Designing a nanobody against an Acinetobacter SinR family protein

A tyrosine sits in a loop of our target, a SinR family protein from Acinetobacter, offering a binder both packing and hydrogen bonds. From there the site spreads across helical surface to a short strand.

The target sequence is: MANYLISYDLIGDKDYEKLFEAIKSIANGYSRPLKSVWIIGHKGEASDIVNALSRYIDNNDKLFVTLVTKDTSWTKTLKDSTREWLKKYIWL

Our starting nanobody is: QLQLVESGGGLVQAGGSLRLSCTASGSTFAMGWFRQGPGKEREFVAVIGVRVGVIYYVDSVKGRFTISRDNAKNTLYLQMNSLKSEDTAVYYCAAKDEDDQFYSYWGKGTRVTVSS

All the structures and binding effects we discuss are computed, and none has been measured. Numbering is sequential along each chain, without an antibody scheme. A script chooses the swaps and makes each mutant from the best design so far, the incumbent.

In the starting model, the binder's first recognition loop, CDR1, lies against the target helix around Ser25. CDR2 meets that helix and our tyrosine, target Tyr56, while CDR3 follows the target strand from Asn28 to Tyr30. Note that the binder has a Tyr56 of its own, just beyond CDR2.

We begin in CDR1 with Phe29Pro, which ranks about the same, so the incumbent stays. The phenylalanine lies against target Glu21, Lys24 and Ser25, whereas proline finds no lasting partner. Elsewhere, some packing is exchanged and binder Ile55 gains a backbone hydrogen bond to target Tyr56. Apparently the interface can adjust to losing this ring.

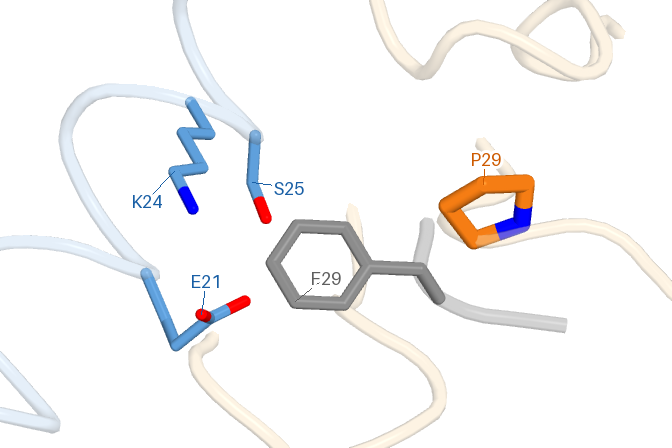
Phe29Pro is shown with the old side chain in gray, the new one in orange, and target Glu21, Lys24 and Ser25 in blue. Each close-up shows one of several predicted models, with close polar atoms joined by dashes; some don't hold up in repeat predictions, and the text doesn't count them.

Lys96Ile, near the start of CDR3, gives a far poorer predicted binder and is dropped. Lysine hydrogen-bonds to the backbone of target Lys24 and Ala27; with isoleucine, the nanobody cannot be placed reliably. The end of a helix exposes carbonyl oxygens that suit an amino group, and a hydrocarbon probably leaves them unsatisfied.

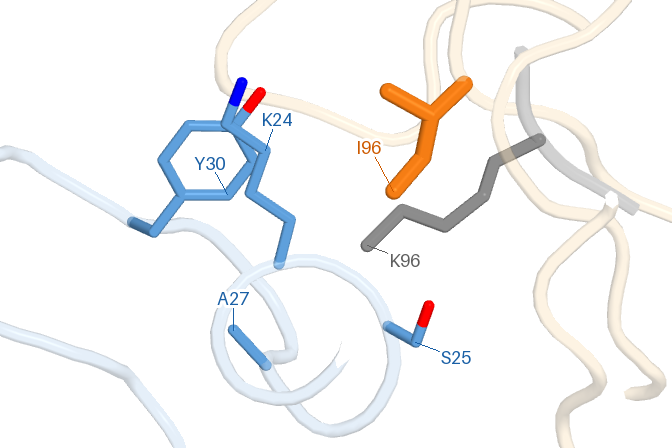
Lys96Ile is shown beside target Lys24, Ser25, Ala27 and Tyr30.

Phe29Ile/Gly53Tyr/Tyr103Trp alters all three loops, and predicted binding is much weaker. In the incumbent, which we keep, Gly53 only grazes target Tyr56, and Tyr103 brushes target Ser25, Ala27 and Asn28. Larger rings might crowd these places, but we have no dependable structure and cannot blame any one swap.

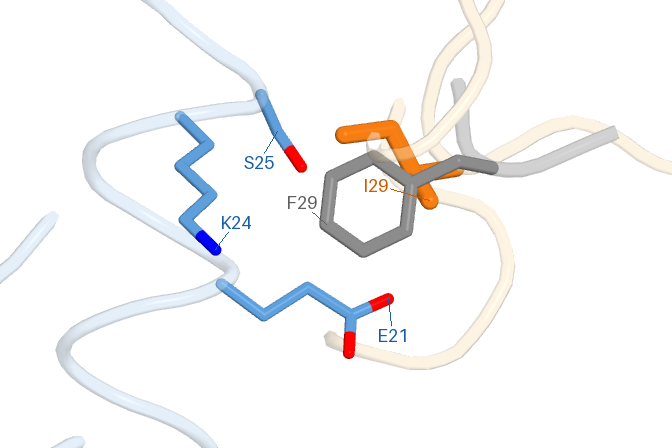
Phe29Ile appears with target Glu21, Lys24 and Ser25.

Glu98Arg/Phe102Tyr, in CDR3, leaves predicted binding essentially unchanged and is not adopted. Reversing the charge trades a salt bridge to target Lys24 for one to Glu21, previously a like-charged neighbour, and a backbone hydrogen bond to target Tyr30 disappears. The tyrosine preserves the packing against target Asn28, Gly29 and Tyr89 and hydrogen-bonds to target Trp85, while binder Gln101 loses its bond there. These exchanges may simply cancel.

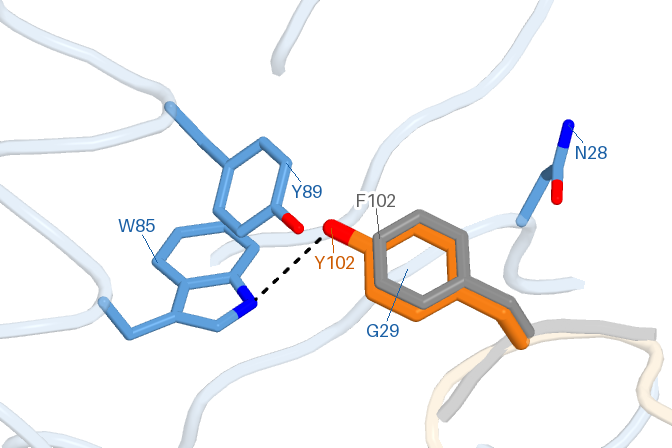
Phe102Tyr is drawn among target Asn28, Gly29, Trp85 and Tyr89.

Val52Met, in CDR2, ranks roughly level with the incumbent, which remains. Valine touches target Lys18, Glu21, Ala22 and Tyr56. The longer methionine gives up Ala22 and Tyr56 for Glu17, and its backbone hydrogen bond moves from Tyr56 to Glu21. Binder Arg51 also switches its salt bridge from target Glu21 to Glu17, so the loop seems to find a different but comparable fit.

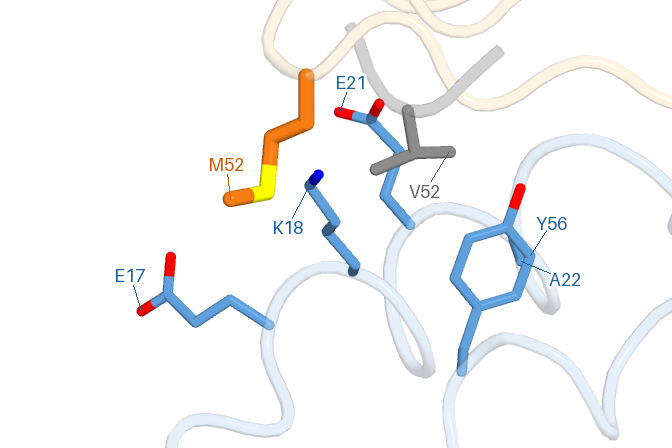
Val52Met is shown with target Glu17, Lys18, Glu21, Ala22 and Tyr56.

With Phe29Leu, the modelled interaction is about as strong as before, and we keep the incumbent. Leucine retains target Lys24 but lets go of Glu21 and Ser25. Like the proline, it suggests that broad packing here contributes little.

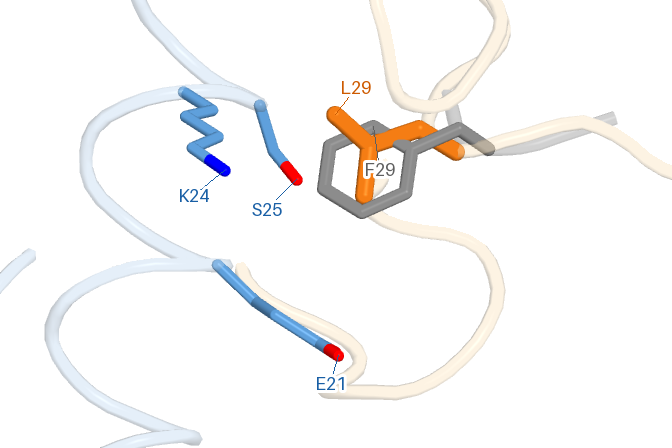
Phe29Leu is drawn beside target Glu21, Lys24 and Ser25.

Tyr103Phe removes a hydroxyl from CDR3. This mutant is a better predicted binder and becomes the incumbent. Either ring only skims target Ser25, Ala27 and Asn28, so the local contacts do not explain the gain. Farther away, binder Phe44 now meets target His42 and binder Tyr56 meets target Ile49, perhaps because the nanobody settles differently.

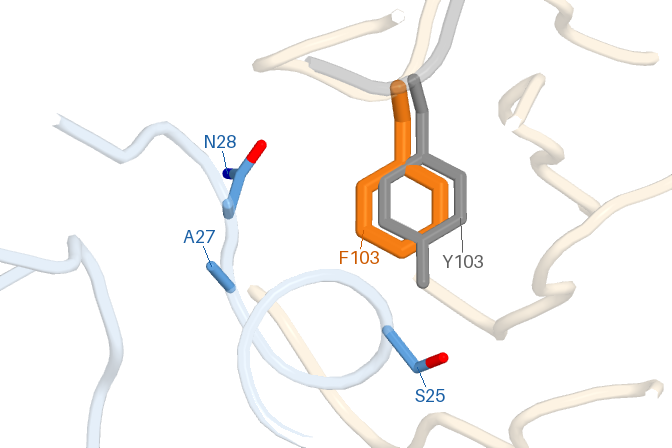
Tyr103Phe appears with target Ser25, Ala27 and Asn28.

Phe29Leu/Val52Ile/Asp97Thr ranks better, and we carry all three swaps forward. Binder Leu29 rests against target Glu21 and Lys24, losing Ser25. Binder Ile52 loses target Lys18 but keeps Glu21, Ala22 and Tyr56, including the backbone hydrogen bond. Position 97, in CDR3, has no consistent partner before or after. Since the leucine alone made no difference earlier, the other swaps or the combination may be responsible, though no new contact tells us why.

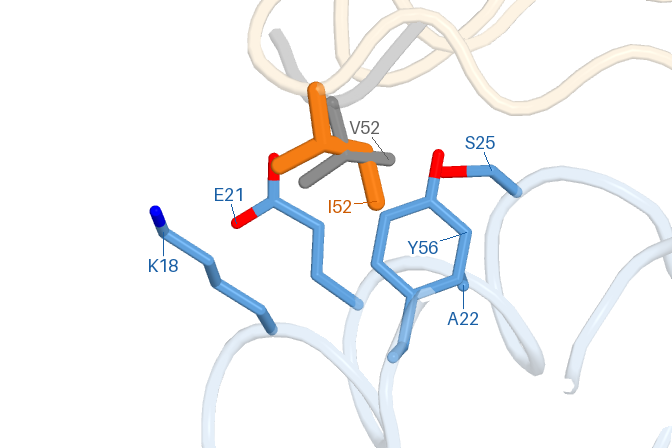
Val52Ile is shown among target Lys18, Glu21, Ala22, Ser25 and Tyr56.

With Tyr56Leu/Gln101Pro, the modelled interaction gets stronger, giving us a new incumbent. Leucine keeps the tyrosine's packing against target Ile26, His42 and Asp48, but loses Ile49 and a hydrogen bond to the backbone of target Lys43. Binder Glu43 and Val58 also part from that lysine. In CDR3, proline retains the contact with target Tyr30 and the backbone pairing with Gly29, and now packs against that glycine too. Binder Phe103 gains a backbone hydrogen bond to target Asn28. Proline may steady the loop along the strand, but we cannot separate its effect from the leucine's.

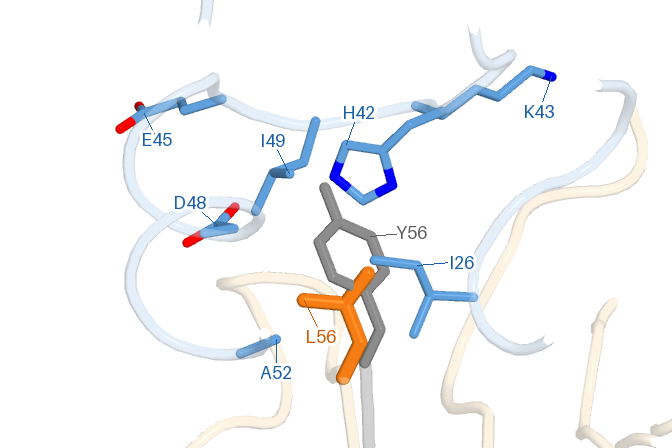
Tyr56Leu is drawn with target residues including Ile26, His42, Lys43, Asp48 and Ile49.

Ile52Val/Leu56Thr/Lys96Thr ranks far worse and is set aside. Valine recovers its original contacts, but binder Thr56 holds only target His42, and Thr96 scarcely reaches target Ala27, with the lysine's hydrogen bonds gone. Other binder residues lose packing against target Glu21 and Ile26. Threonine is probably too short to replace the lysine, although the reduced packing at position 56 could matter too.

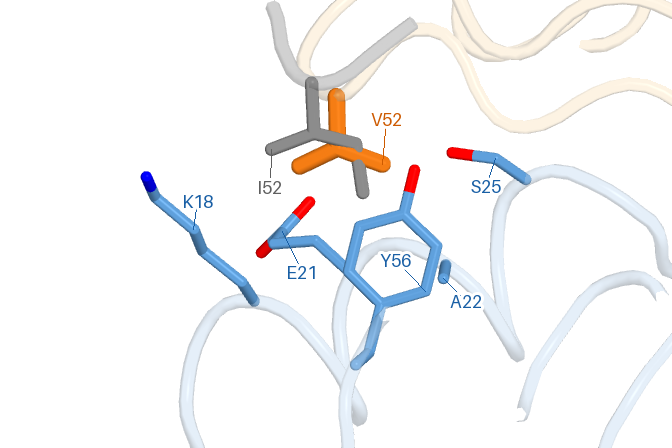
Ile52Val appears beside target Lys18, Glu21, Ala22, Ser25 and Tyr56.

Gly49Trp, in CDR2, makes predicted binding much weaker, so the glycine stays. It sits just within reach of target Ser25, and the tryptophan mutant yields no convincing complex. A likely reading is that a large ring has no room against the helix. A residue that makes little contact may still need to be small.

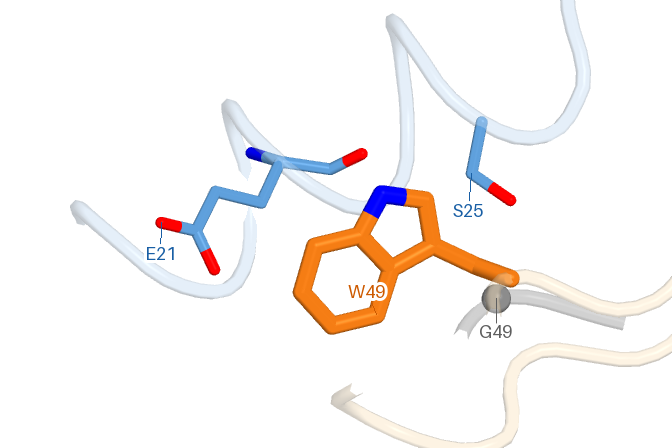
Gly49Trp is shown with target Glu21 and Ser25.

Pro101Asp is about as good a predicted binder as the incumbent, and we retain the proline. Aspartate preserves the backbone pairing with target Gly29 and the packing against Gly29 and Tyr30, while adding a hydrogen bond to target Trp85. Glutamine made that backbone pairing too, so it may matter more than proline's rigidity or an extra polar contact.

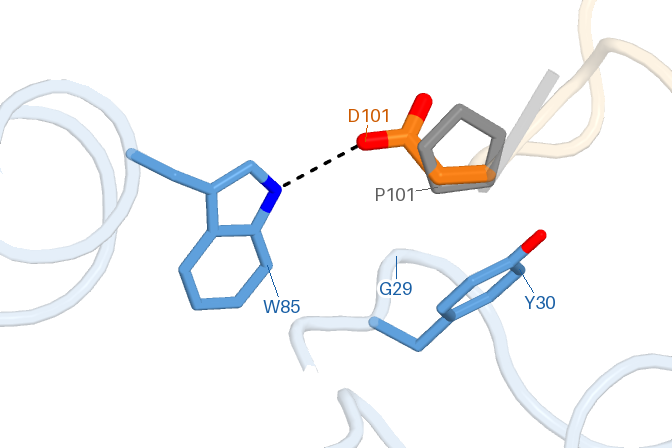
Pro101Asp is drawn beside target Gly29, Tyr30 and Trp85.

For Leu56Ile/Phe103Ser, the modelled interaction gets far weaker, and neither swap is kept. In the incumbent, Leu56 lies against target Ile26, His42 and Asp48, and Phe103 both touches and hydrogen-bonds to target Asn28. The mutant has no trustworthy placement to compare. Isoleucine's branching near the backbone could spoil the fit, or losing the ring could leave CDR3 unsupported.

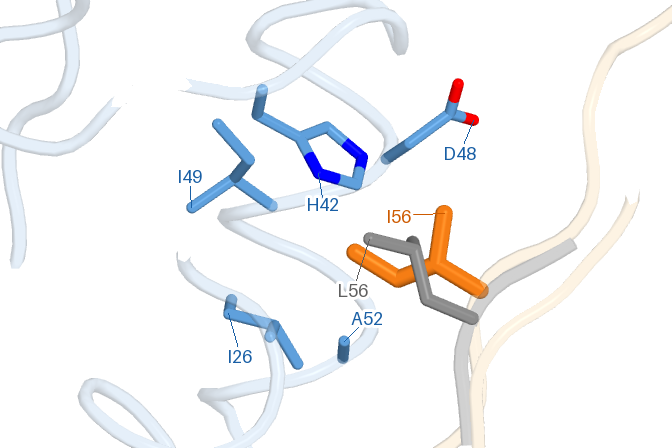
Leu56Ile appears among target Ile26, His42, Asp48, Ile49 and Ala52.

Arg51Ser/Phe102Leu gives a poorer predicted binder, so the incumbent stands. Serine forfeits the arginine's salt bridge and packing with target Glu21. Leucine keeps target Gly29 but misses Asn28 and Tyr89, and binder Phe103 loses its backbone hydrogen bond to Asn28. Either the missing charge or the missing flat ring could account for the decline.

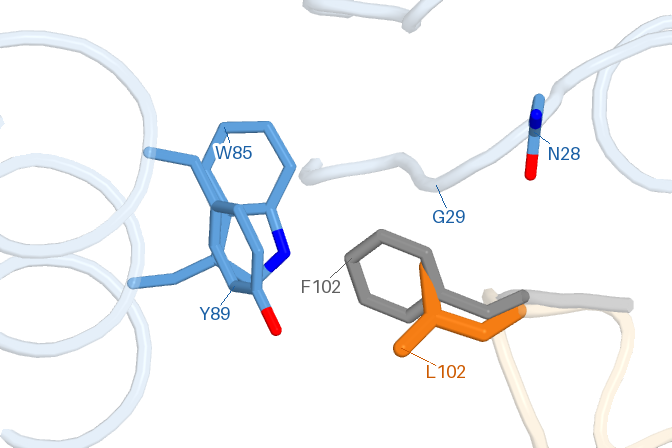
Phe102Leu is shown with target Asn28, Gly29, Trp85 and Tyr89.

Val54Ile/Leu56Tyr/Lys96Glu ranks far worse and is discarded. No reliable complex emerges, so we reason from the old contacts. Binder Val54 nestles among target Ala22, Ile26, Ala52 and Tyr56, where isoleucine might be cramped. Tyrosine at binder position 56 was accommodated earlier. The glutamate is the strongest suspect, since it offers a negative charge to backbone oxygens that had accepted hydrogen bonds from lysine.

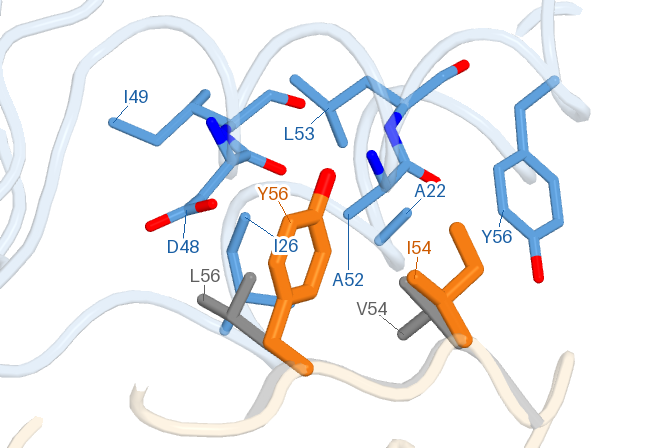
Val54Ile and Leu56Tyr are laid onto the earlier design's pose, near target residues including Ala22, Ile26, Asp48, Ala52 and Tyr56.

With Leu29Pro/Phe102Ser, predicted binding is much weaker, and the incumbent remains. Leucine's packing against target Glu21 and Lys24 gives way to glancing contact with Glu21 and Ser25. Serine hardly reaches target Asn28 and Gly29 and loses Tyr89. Because proline was tolerated in the starting design, losing the ring at binder position 102 is the likelier cause.

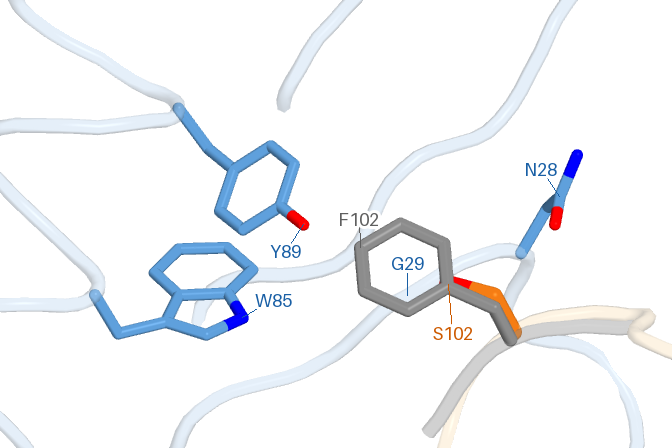
Phe102Ser is drawn beside target Asn28, Gly29, Trp85 and Tyr89.

Lys96Met/Phe103Leu is a far poorer predicted binder and is not kept. Its position on the target is uncertain. Methionine approaches lysine's length but cannot donate its hydrogen bonds to target Lys24 and Ala27, which fits the other replacements here. Leucine may also disturb the phenylalanine's contacts with target Asn28.

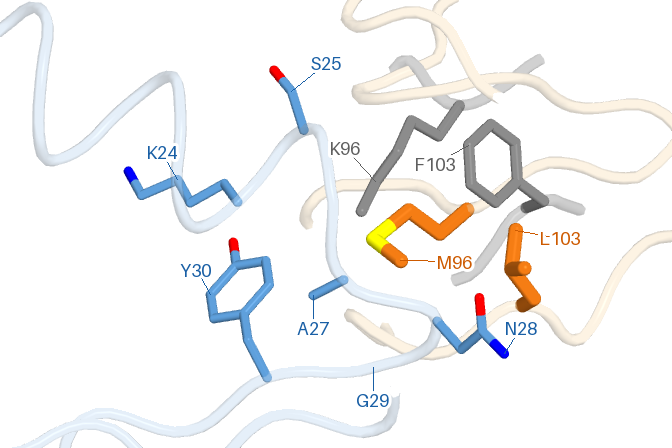
Lys96Met and Phe103Leu appear with target Lys24, Ser25, Ala27, Asn28, Gly29 and Tyr30.

Our best design overall therefore carries Phe29Leu/Val52Ile/Tyr56Leu/Asp97Thr/Gln101Pro/Tyr103Phe. It ranks far better than the start, and its interface is predicted with confidence.

Its sequence is: QLQLVESGGGLVQAGGSLRLSCTASGSTLAMGWFRQGPGKEREFVAVIGVRIGVILYVDSVKGRFTISRDNAKNTLYLQMNSLKSEDTAVYYCAAKTEDDPFFSYWGKGTRVTVSS

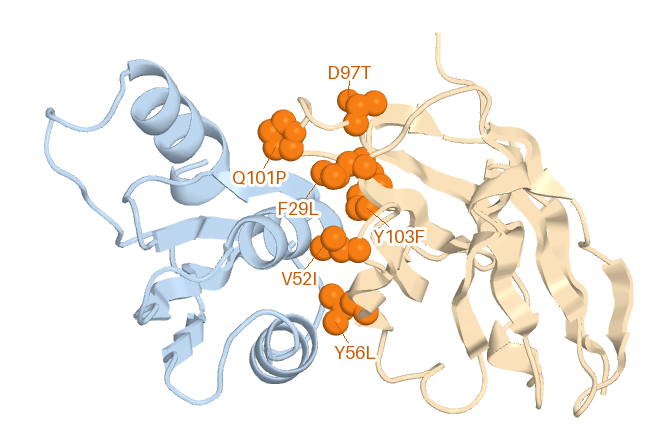
The whole final complex shows the target in pale blue, the binder in pale orange, and the side chains that differ from the start as orange spheres.

So what does this target want? The predictions most clearly favor lysine at binder position 96, donating hydrogen bonds to the backbone of target Lys24 and Ala27. Along the target strand, they favor backbone pairing from position 101, where proline and aspartate serve about equally, an aromatic ring at 102 reaching target Tyr89, and phenylalanine at 103. Across the helices and target Tyr56, the favored design uses the medium-sized hydrophobic side chains of binder Ile52, Val54 and Leu56, flanked by salt bridges from binder Arg51 to target Glu21 and from binder Lys62 to target Asp48. Binder position 29 is comparatively forgiving.

The predictions argue against replacing binder Lys96 or putting a bulky ring at position 49. Less firmly, because those swaps came in combination, they also argue against shortening binder Arg51 or giving up the aromatic rings at 102 and 103.